The target is an HPt (histidine phosphotransfer) domain-containing protein from Bacteroidia, and the sequence shown may be just one domain of it. Its site is mostly helical surface, together with a short acidic loop. The binder is an antibody Fv, numbered sequentially along each chain. All structures and binding effects here are computed predictions, not measurements.

Target sequence: MLAEIKKQFYNDTLRELEGINGKLSAEELPVNEHAVIAEKIFTISHQISGTGPMLGFNSSSVLSRKLEKTFYHIRSGEREITPQLLWQTKRAIEAIIKAISEENSQKEF

Starting binder: VH: EVQLVESGGGVVQPGRSLRLSCAASEFTFSSYPMHWVRQAPGKGLEWVALIWSKGSRKYYADSVKGRFTISRDNSKNTLYLQMNSLRAEDTAVYYCARSIRIAGRYSPGMDVWGQGTTVTVSS VL: EIVMTQSPAFMSATPGDKVNISCKASQDILLYVNWYQQKPGEAAIFIIQESSTLLPGISPRFSGSGYGTDFTLTINNIESEDAAYYFCLQSFNPPLTFGGGTKVEIK

Modelled complex:
């Protein structure tokens, strides 16, 4: 049951992160898509930071908490999405993908 | 063998313009973001500019912003650097470089470099 | 702009030595440091991607480590062919910025 929950969480999370990375990697991300992508980034980072630690995804959860805080302020209107933020966000998403994939491959001691 | 060959360097007076070219071969040029990097005589490396594979996004060092323009012609497999309002401090060897691809992703790492073309800005 | 501070600027080593080159970022850049080797009169060669990943064809005597702000390039069992300038580059945020470089000489 817990192993099955962890497997499902990993697969769903990776799929969502790779979808977001695909949009951030596109030649263009029109301004009218910024609110949608920001909501997706907040939601997945919130889910990882909240549920990830209990499933053993510790490093990816730490990275996700930072991204969650940033996008909390974006979705509240306190910060704007800039080209620099999009670049940094892409780098952060890629780091989370790397961390969660490595953590999924590790055995418990 | 993947190759990048720079050309268009020379000696010019301050305030003049120069256009560098970088000819790419033996890889799918239109699929790779491209960089310019320069090195002043006896100095370290300085990143100058980056252009995405379709040319939709361009990034510049603060030292060249507003004076230099990176561009590409994917039908000719050629990268360009238009350098306007040249200054003595722009004197350097200019390298073009290709972004690395690992596991289907492009990264700003520069895995293939040209041999460089020399620009000298001198009165 | 993110400043990359490299140290030492110069070192001399004896064949067989273990050499460490430090690169410190002015802010958290996660793992996004690349390392380059440059011999005089030549273009640079990419040796380490993203802190610790060795590029294909590069001697396993090279390794990298670090996360956040402090990064290290290590050359184990240094050989005369390793005499070169070494540069770190951050790619976390444009403009991309190189460290000042480290000249490594072999006695």

At the start, heavy-chain CDR-H2 meets the target's loop around E27. The target's W87 lies against heavy-chain L50, Y59 and P108 and light-chain P94 and L96, while light-chain CDR-L3 hydrogen-bonds to the target's Q84, W87, Q88 and R91. Each variant is made from the best design so far, called the parent, and compared with it.

## Heavy-chain R57F

Is heavy-chain R57F a gain, a loss or neutral for binding? A predicted loss. R57, in CDR-H2, only grazes the target's E27, E28 and L29, and phenylalanine is just as loosely engaged with A26 and E27. Heavy-chain G55 gains a hydrogen bond to E27, but heavy-chain W52 loses A26. Removing a positive charge beside two glutamates may be the cost.

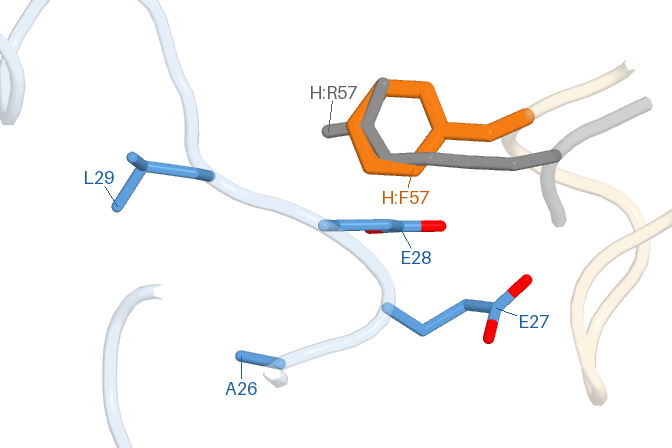
Heavy-chain R57F near the target's A26, E27, E28 and L29, with the old side chain gray, the new one orange and target residues blue. Dashes in these pictures mark polar contacts in a single prediction; the text counts only contacts that most of the models share.

## Light-chain P94F

Does light-chain P94F weaken the interaction? Yes, the prediction is much weaker binding. Like proline, phenylalanine at this CDR-L3 position rests on the target's W87 and bonds to Q84 through its backbone. However, heavy-chain L50 and Y59 both lose contact with W87, suggesting that the bulky ring disrupts the pocket the two chains share.

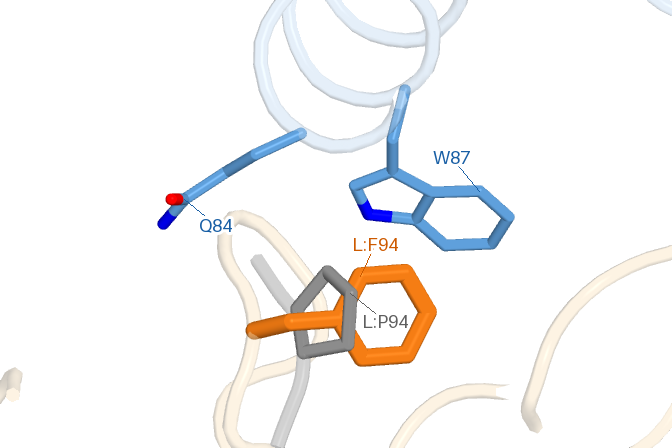
Light-chain P94F with the target's Q84 and W87.

## Heavy-chain L50W, light-chain F92T

Does heavy-chain L50W with light-chain F92T enhance affinity over the parent? No, predicted affinity falls. Both positions keep their contacts with the target's W87, and heavy-chain Y59 gains the target's P83. In CDR-H2, though, W52 loses the target's A26 and S53 loses a backbone hydrogen bond to E27. The larger tryptophan might shift that loop, but either edit could be responsible.

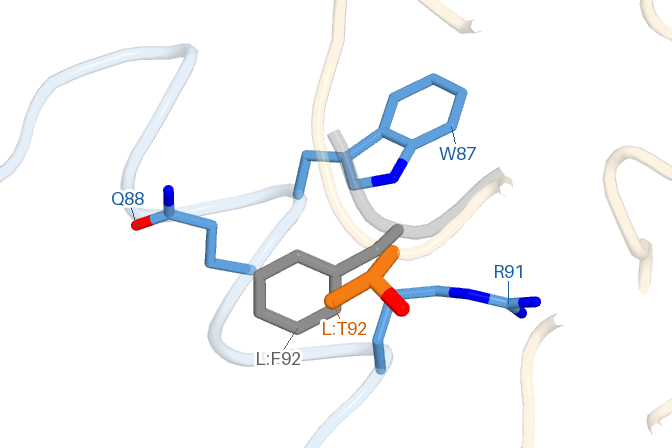
Light-chain F92T with the target's W87, Q88 and R91.

## Heavy-chain S56K

After heavy-chain S56K, how well does the antibody bind? Better than before, by prediction. Serine hydrogen-bonds to the target's E27 and reaches no further. Lysine holds E27 through its backbone, lies along both E27 and E28, and forms a salt bridge with E28; heavy-chain R57 also settles against E27. A long, positive side chain seems well suited to this acidic loop, and the variant becomes the parent.

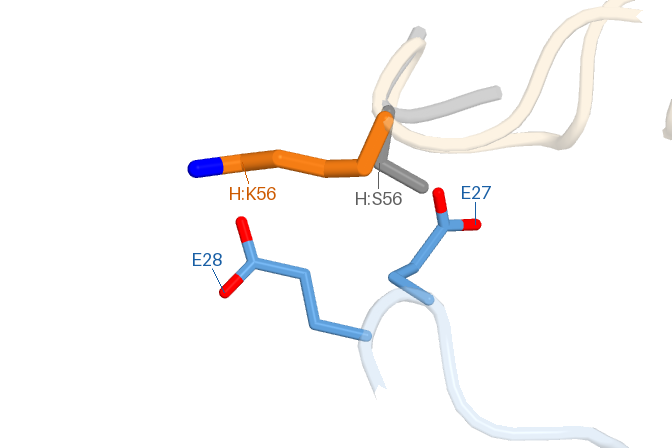
Heavy-chain S56K with the target's E27 and E28.

## Light-chain P94V

Should we count light-chain P94V as a gain, a loss or neutral? A gain in predicted binding. Valine sits against both Q84 and W87 of the target, although this model lacks the backbone hydrogen bond to Q84 and the salt bridge from light-chain E50 to the target's R91. A compact, branched side chain probably fills the space without the disruption phenylalanine causes. V94 is carried forward.

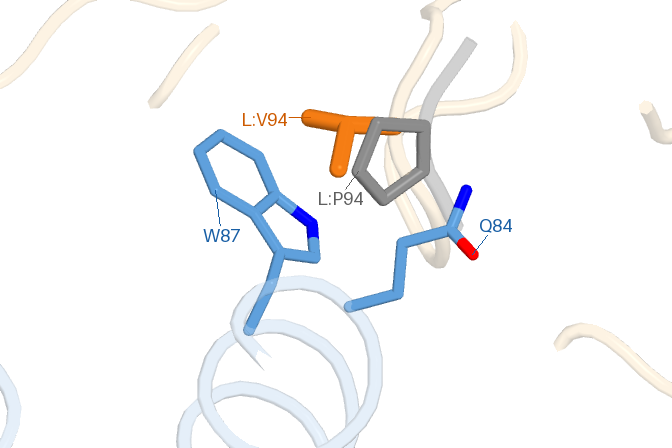
Light-chain P94V with the target's Q84 and W87.

## Heavy-chain K56L

Does heavy-chain K56L loosen the complex? No, predicted binding is essentially unaffected. Leucine gives up the salt bridge but still lies against the target's E27 and E28. Nearby, heavy-chain R57 gains a hydrogen bond to E27 and heavy-chain S53 loses one. Lysine's advantage over serine may therefore owe more to reach than to charge. The parent keeps K56.

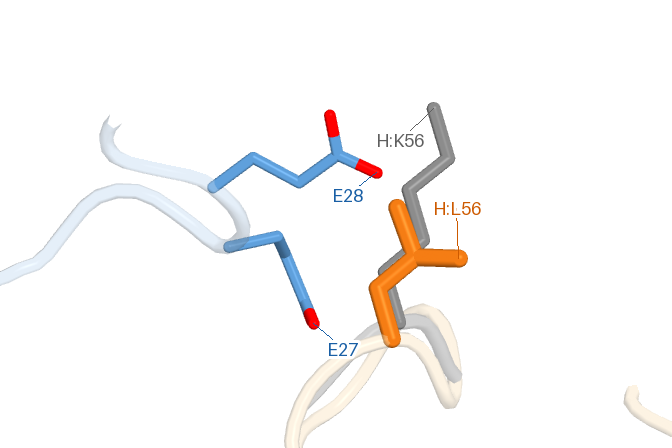
Heavy-chain K56L with the target's E27 and E28.

## Light-chain S91D/N93S

Does light-chain S91D/N93S show higher affinity than the parent? Yes, computed affinity is enhanced. Aspartate turns serine's hydrogen bond with the target's R91 into a salt bridge, keeping the backbone bonds to W87 and R91. Light-chain S93 hydrogen-bonds to both Q84 and Q88, where asparagine reaches only Q88. Both changes make chemical sense, and we cannot divide the credit. Both enter the parent.

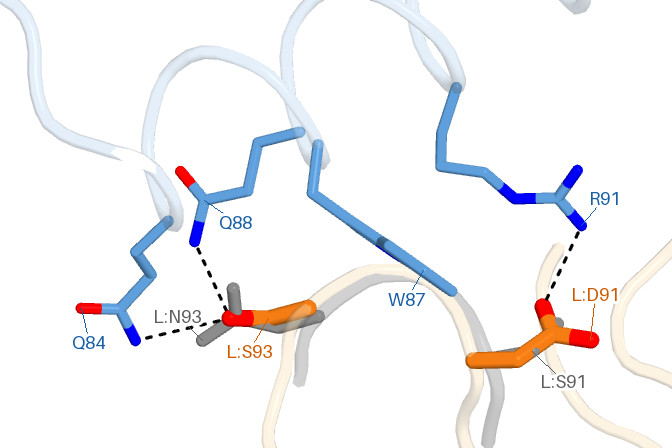
Light-chain S91D/N93S with the target's Q84, W87, Q88 and R91.

## Heavy-chain R57L, light-chain F92S

How well does the antibody bind after heavy-chain R57L and light-chain F92S? Far less well, the prediction says. In the current parent, R57 hydrogen-bonds to the target's backbone at L24, A26 and E27, and F92 rests on the target's Q88 and R91. Leucine retains contact only with E27, and serine keeps only the backbone bond to W87. Two parts of the interface thin out together, so neither edit can take all the blame.

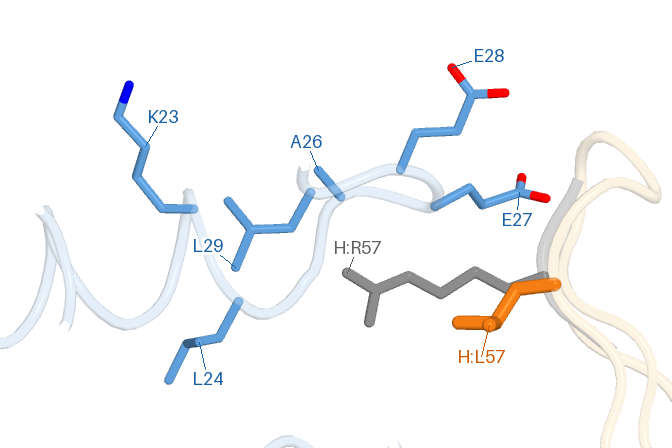
Heavy-chain R57L with the target's K23, L24 and A26 through L29.

## Heavy-chain R105S

Gain, loss or neutral: where does heavy-chain R105S fall? It is neutral for predicted binding. R105, in CDR-H3, forms a salt bridge with the target's E18, whereas serine makes no lasting contact. That ion pair apparently contributes little, as is common when water competes for the charges. The parent is unchanged.

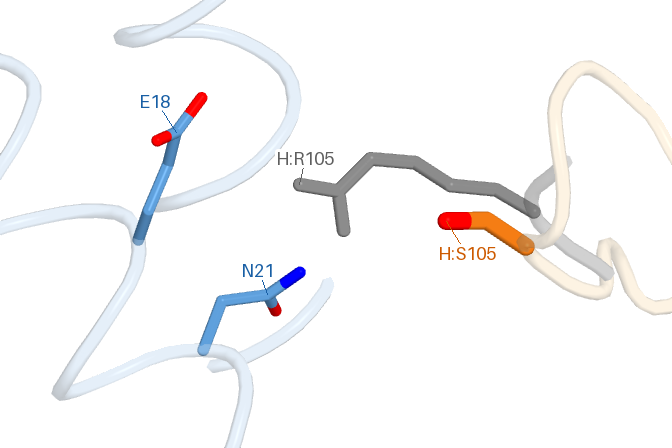
Heavy-chain R105S with the target's E18 and N21.

## Heavy-chain K54A/S107H

Does heavy-chain K54A/S107H weaken binding? No, the modelled interaction is about as strong. Alanine preserves both the backbone hydrogen bond and the close contact that K54 makes with the target's E27, so the long side chain appears dispensable. In CDR-H3, S107 only brushes the target's R91, and histidine finds no stable partner. Neither edit is kept.

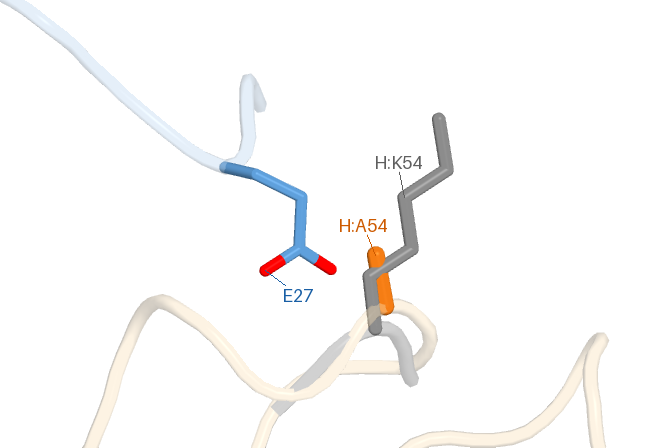
Heavy-chain K54A with the target's E27.

## Light-chain F92Y/V94G

Is affinity enhanced in light-chain F92Y/V94G? No, it is predicted to diminish. Tyrosine reproduces phenylalanine's contacts with the target's W87, Q88 and R91. Glycine, however, loses valine's snug fit against Q84 and W87, along with the backbone bond to Q84 present in this parent. The contacts point toward the missing side chain at 94, although the variant does not isolate it.

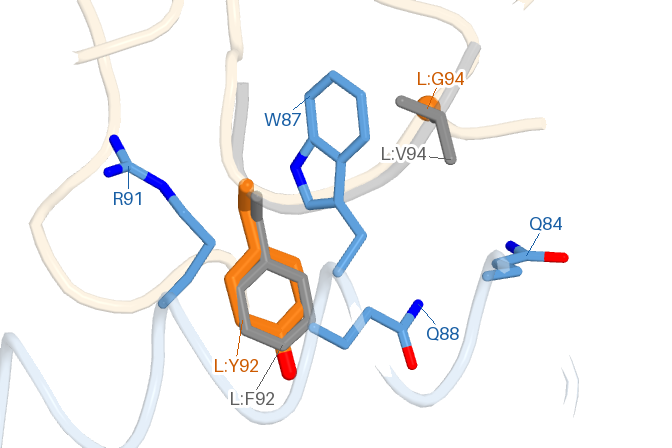
Light-chain F92Y/V94G with the target's Q84, W87, Q88 and R91.

## Heavy-chain K56S, light-chain L31I

After heavy-chain K56S and light-chain L31I, how does binding compare? It is expected to be weaker. Serine restores its hydrogen bonds to the target's E27 but lets go of E28. In CDR-L1, isoleucine scarcely reaches the target's K98, against which leucine rests. The result agrees with the earlier preference for lysine over serine, though L31I may add to the loss.

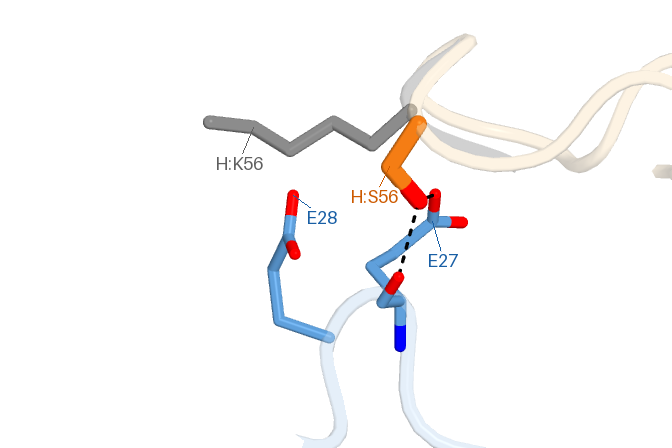
Heavy-chain K56S with the target's E27 and E28.

## Heavy-chain R105K

Would you call heavy-chain R105K a gain, a loss or neutral? The prediction is neutral. Lysine keeps the positive charge and the salt bridge with the target's E18. Since serine also does about as well without that bridge, the position seems tolerant. R105 stays.

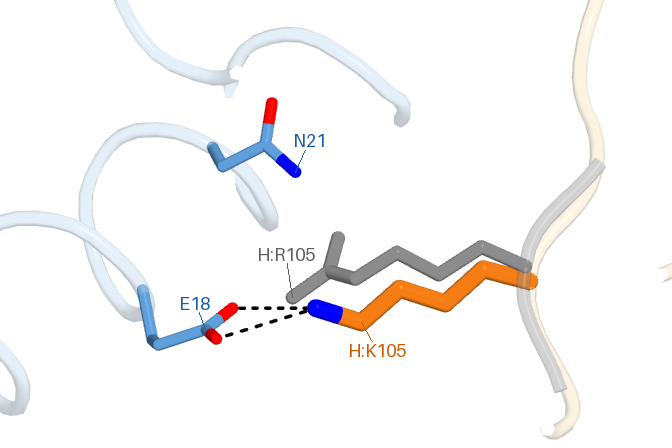
Heavy-chain R105K with the target's E18 and N21.

## Light-chain D91G/S93N

Does light-chain D91G/S93N weaken the interaction? Yes, and the predicted loss is large. Glycine keeps the backbone bonds to the target's W87 and R91 but cannot form the salt bridge, and it may make CDR-L3 more flexible. Asparagine holds the target's Q88 but loses Q84. The contacts gained with S91D/N93S disappear together, supporting the pair's value without separating its members.

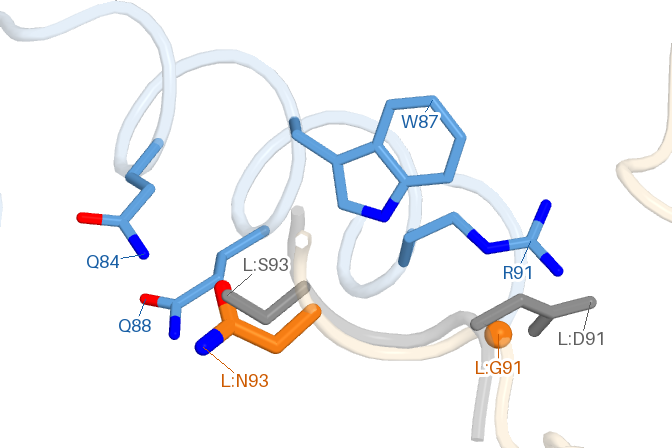
Light-chain D91G/S93N with the target's Q84, W87, Q88 and R91.

## Heavy-chain R57S, light-chain S93G

Does heavy-chain R57S with light-chain S93G improve on the parent's affinity? No, computed affinity drops. Serine at 57 bonds to the target's E27 but no longer to L24 or A26, and glycine at 93 forfeits the hydrogen bonds to Q84 and Q88. The salt bridges from heavy-chain K56 and R105 also vanish. With losses so widespread, no single cause stands out.

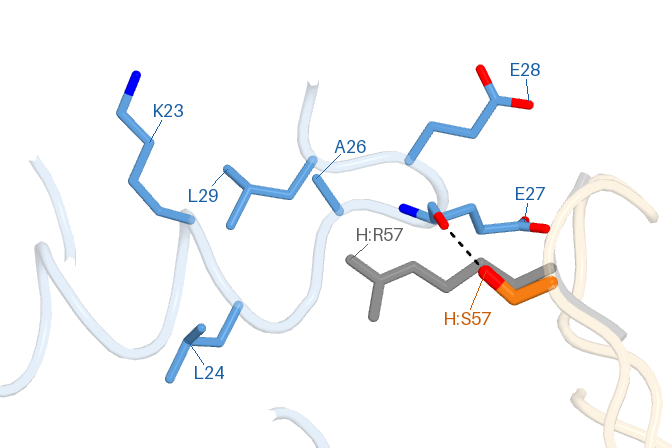
Heavy-chain R57S with the target's K23, L24 and A26 through L29.

## Heavy-chain R57F revisited

How well does the antibody bind when heavy-chain R57F is made in the current parent? Less well than before, according to the prediction. Phenylalanine stays against the target's E27, but its ring cannot replace arginine's hydrogen bonds to the loop backbone. Heavy-chain W52 loses A26 and K56 loses its packing on E28, which new contacts from heavy-chain K54 and G55 apparently fail to offset. Arginine is thus favored over phenylalanine in two backgrounds.

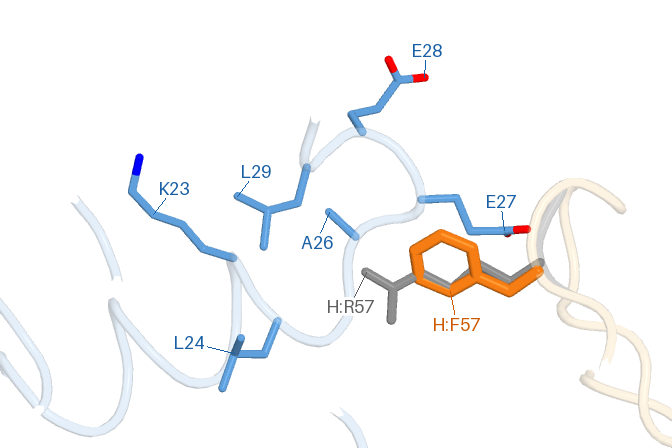
Heavy-chain R57F with the target's K23, L24 and A26 through L29.

## Heavy-chain W52Y

Is heavy-chain W52Y a gain, a loss or neutral? Neutral, as modelled. Tryptophan, in CDR-H2, covers the target's S25, A26 and E27, while tyrosine covers only E27 and heavy-chain R57 adds a backbone bond to that residue. The smaller ring appears sufficient, so losing A26 alone is unlikely to explain the earlier setbacks. W52 is retained.

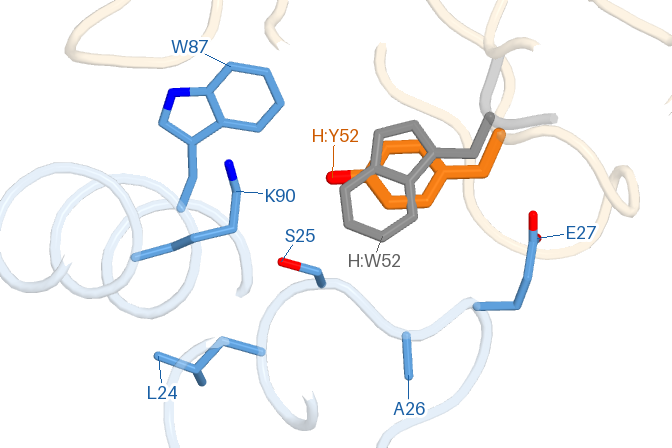
Heavy-chain W52Y with the target's L24 through E27, W87 and K90.

## Light-chain Y32K

Does light-chain Y32K weaken the interaction? Yes, predicted binding falls sharply. Y32, in CDR-L1, lies against the target's R91 and A95 and hydrogen-bonds to the backbone of both. Lysine gains a salt bridge with the target's E94, but loses A95 and brings a positive charge close to R91. Light-chain E50 also ends up near the like-charged E94, and light-chain S93 and V94 lose some packing. Repulsion and the missing ring probably outweigh the new ion pair.

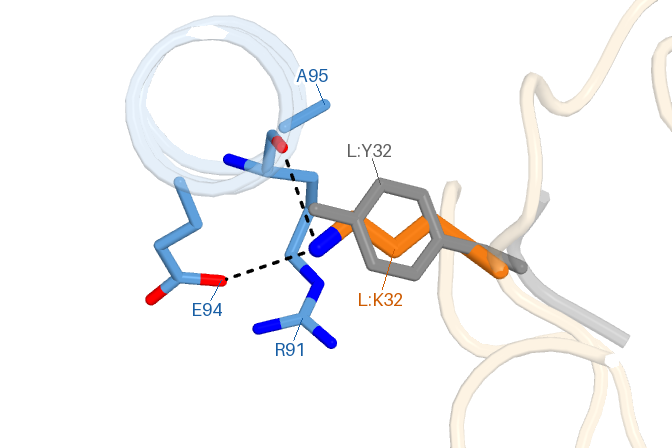
Light-chain Y32K with the target's R91, E94 and A95.

## What this target wants

The best design combines heavy-chain S56K with light-chain S91D/N93S/P94V. It is predicted to bind far better than the starting antibody, with a confidently modelled interface.

Final binder: VH: EVQLVESGGGVVQPGRSLRLSCAASEFTFSSYPMHWVRQAPGKGLEWVALIWSKGKRKYYADSVKGRFTISRDNSKNTLYLQMNSLRAEDTAVYYCARSIRIAGRYSPGMDVWGQGTTVTVSS VL: EIVMTQSPAFMSATPGDKVNISCKASQDILLYVNWYQQKPGEAAIFIIQESSTLLPGISPRFSGSGYGTDFTLTINNIESEDAAYYFCLQDFSVPLTFGGGTKVEIK

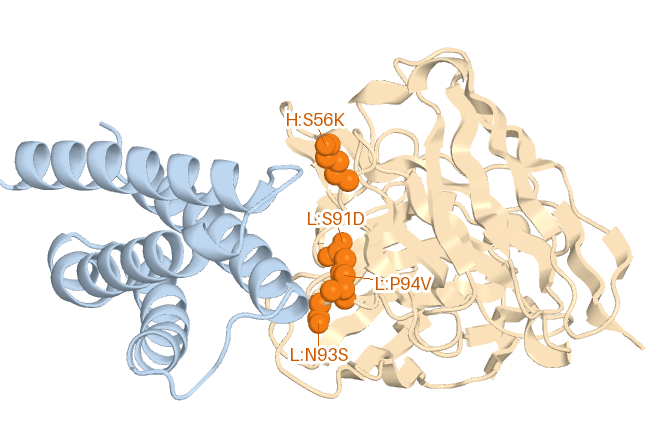
The final complex, with the target pale blue, the binder pale orange and side chains that differ from the start as orange spheres.

On the helical surface, the predictions favor a close fit around the target's W87, supplied by heavy-chain L50, Y59 and P108 and light-chain V94 and L96. Light-chain 94 does best with a compact hydrophobic side chain; phenylalanine seems too large and glycine probably too small. Around the target's R91, they favor light-chain Y32 and the pairing of acidic D91 with a small, polar S93 that reaches Q84 and Q88. A ring at light-chain 92 also looks useful, although it is never tested alone.

At the acidic loop, the predictions favor arginine at heavy-chain 57 to hydrogen-bond with the target's backbone, and a side chain at 56 long enough to reach E28, whether lysine or leucine. Heavy-chain 52 accepts either tryptophan or tyrosine, and heavy-chain 54, 105 and 107 appear tolerant of the edits tried.

The predictions argue against crowding W87, placing a positive charge beside the target's R91, and cutting contacting CDR-L3 side chains back to glycine. They also suggest that a salt bridge is worth only as much as its surroundings allow, and does not make up for lost packing and nearby repulsion.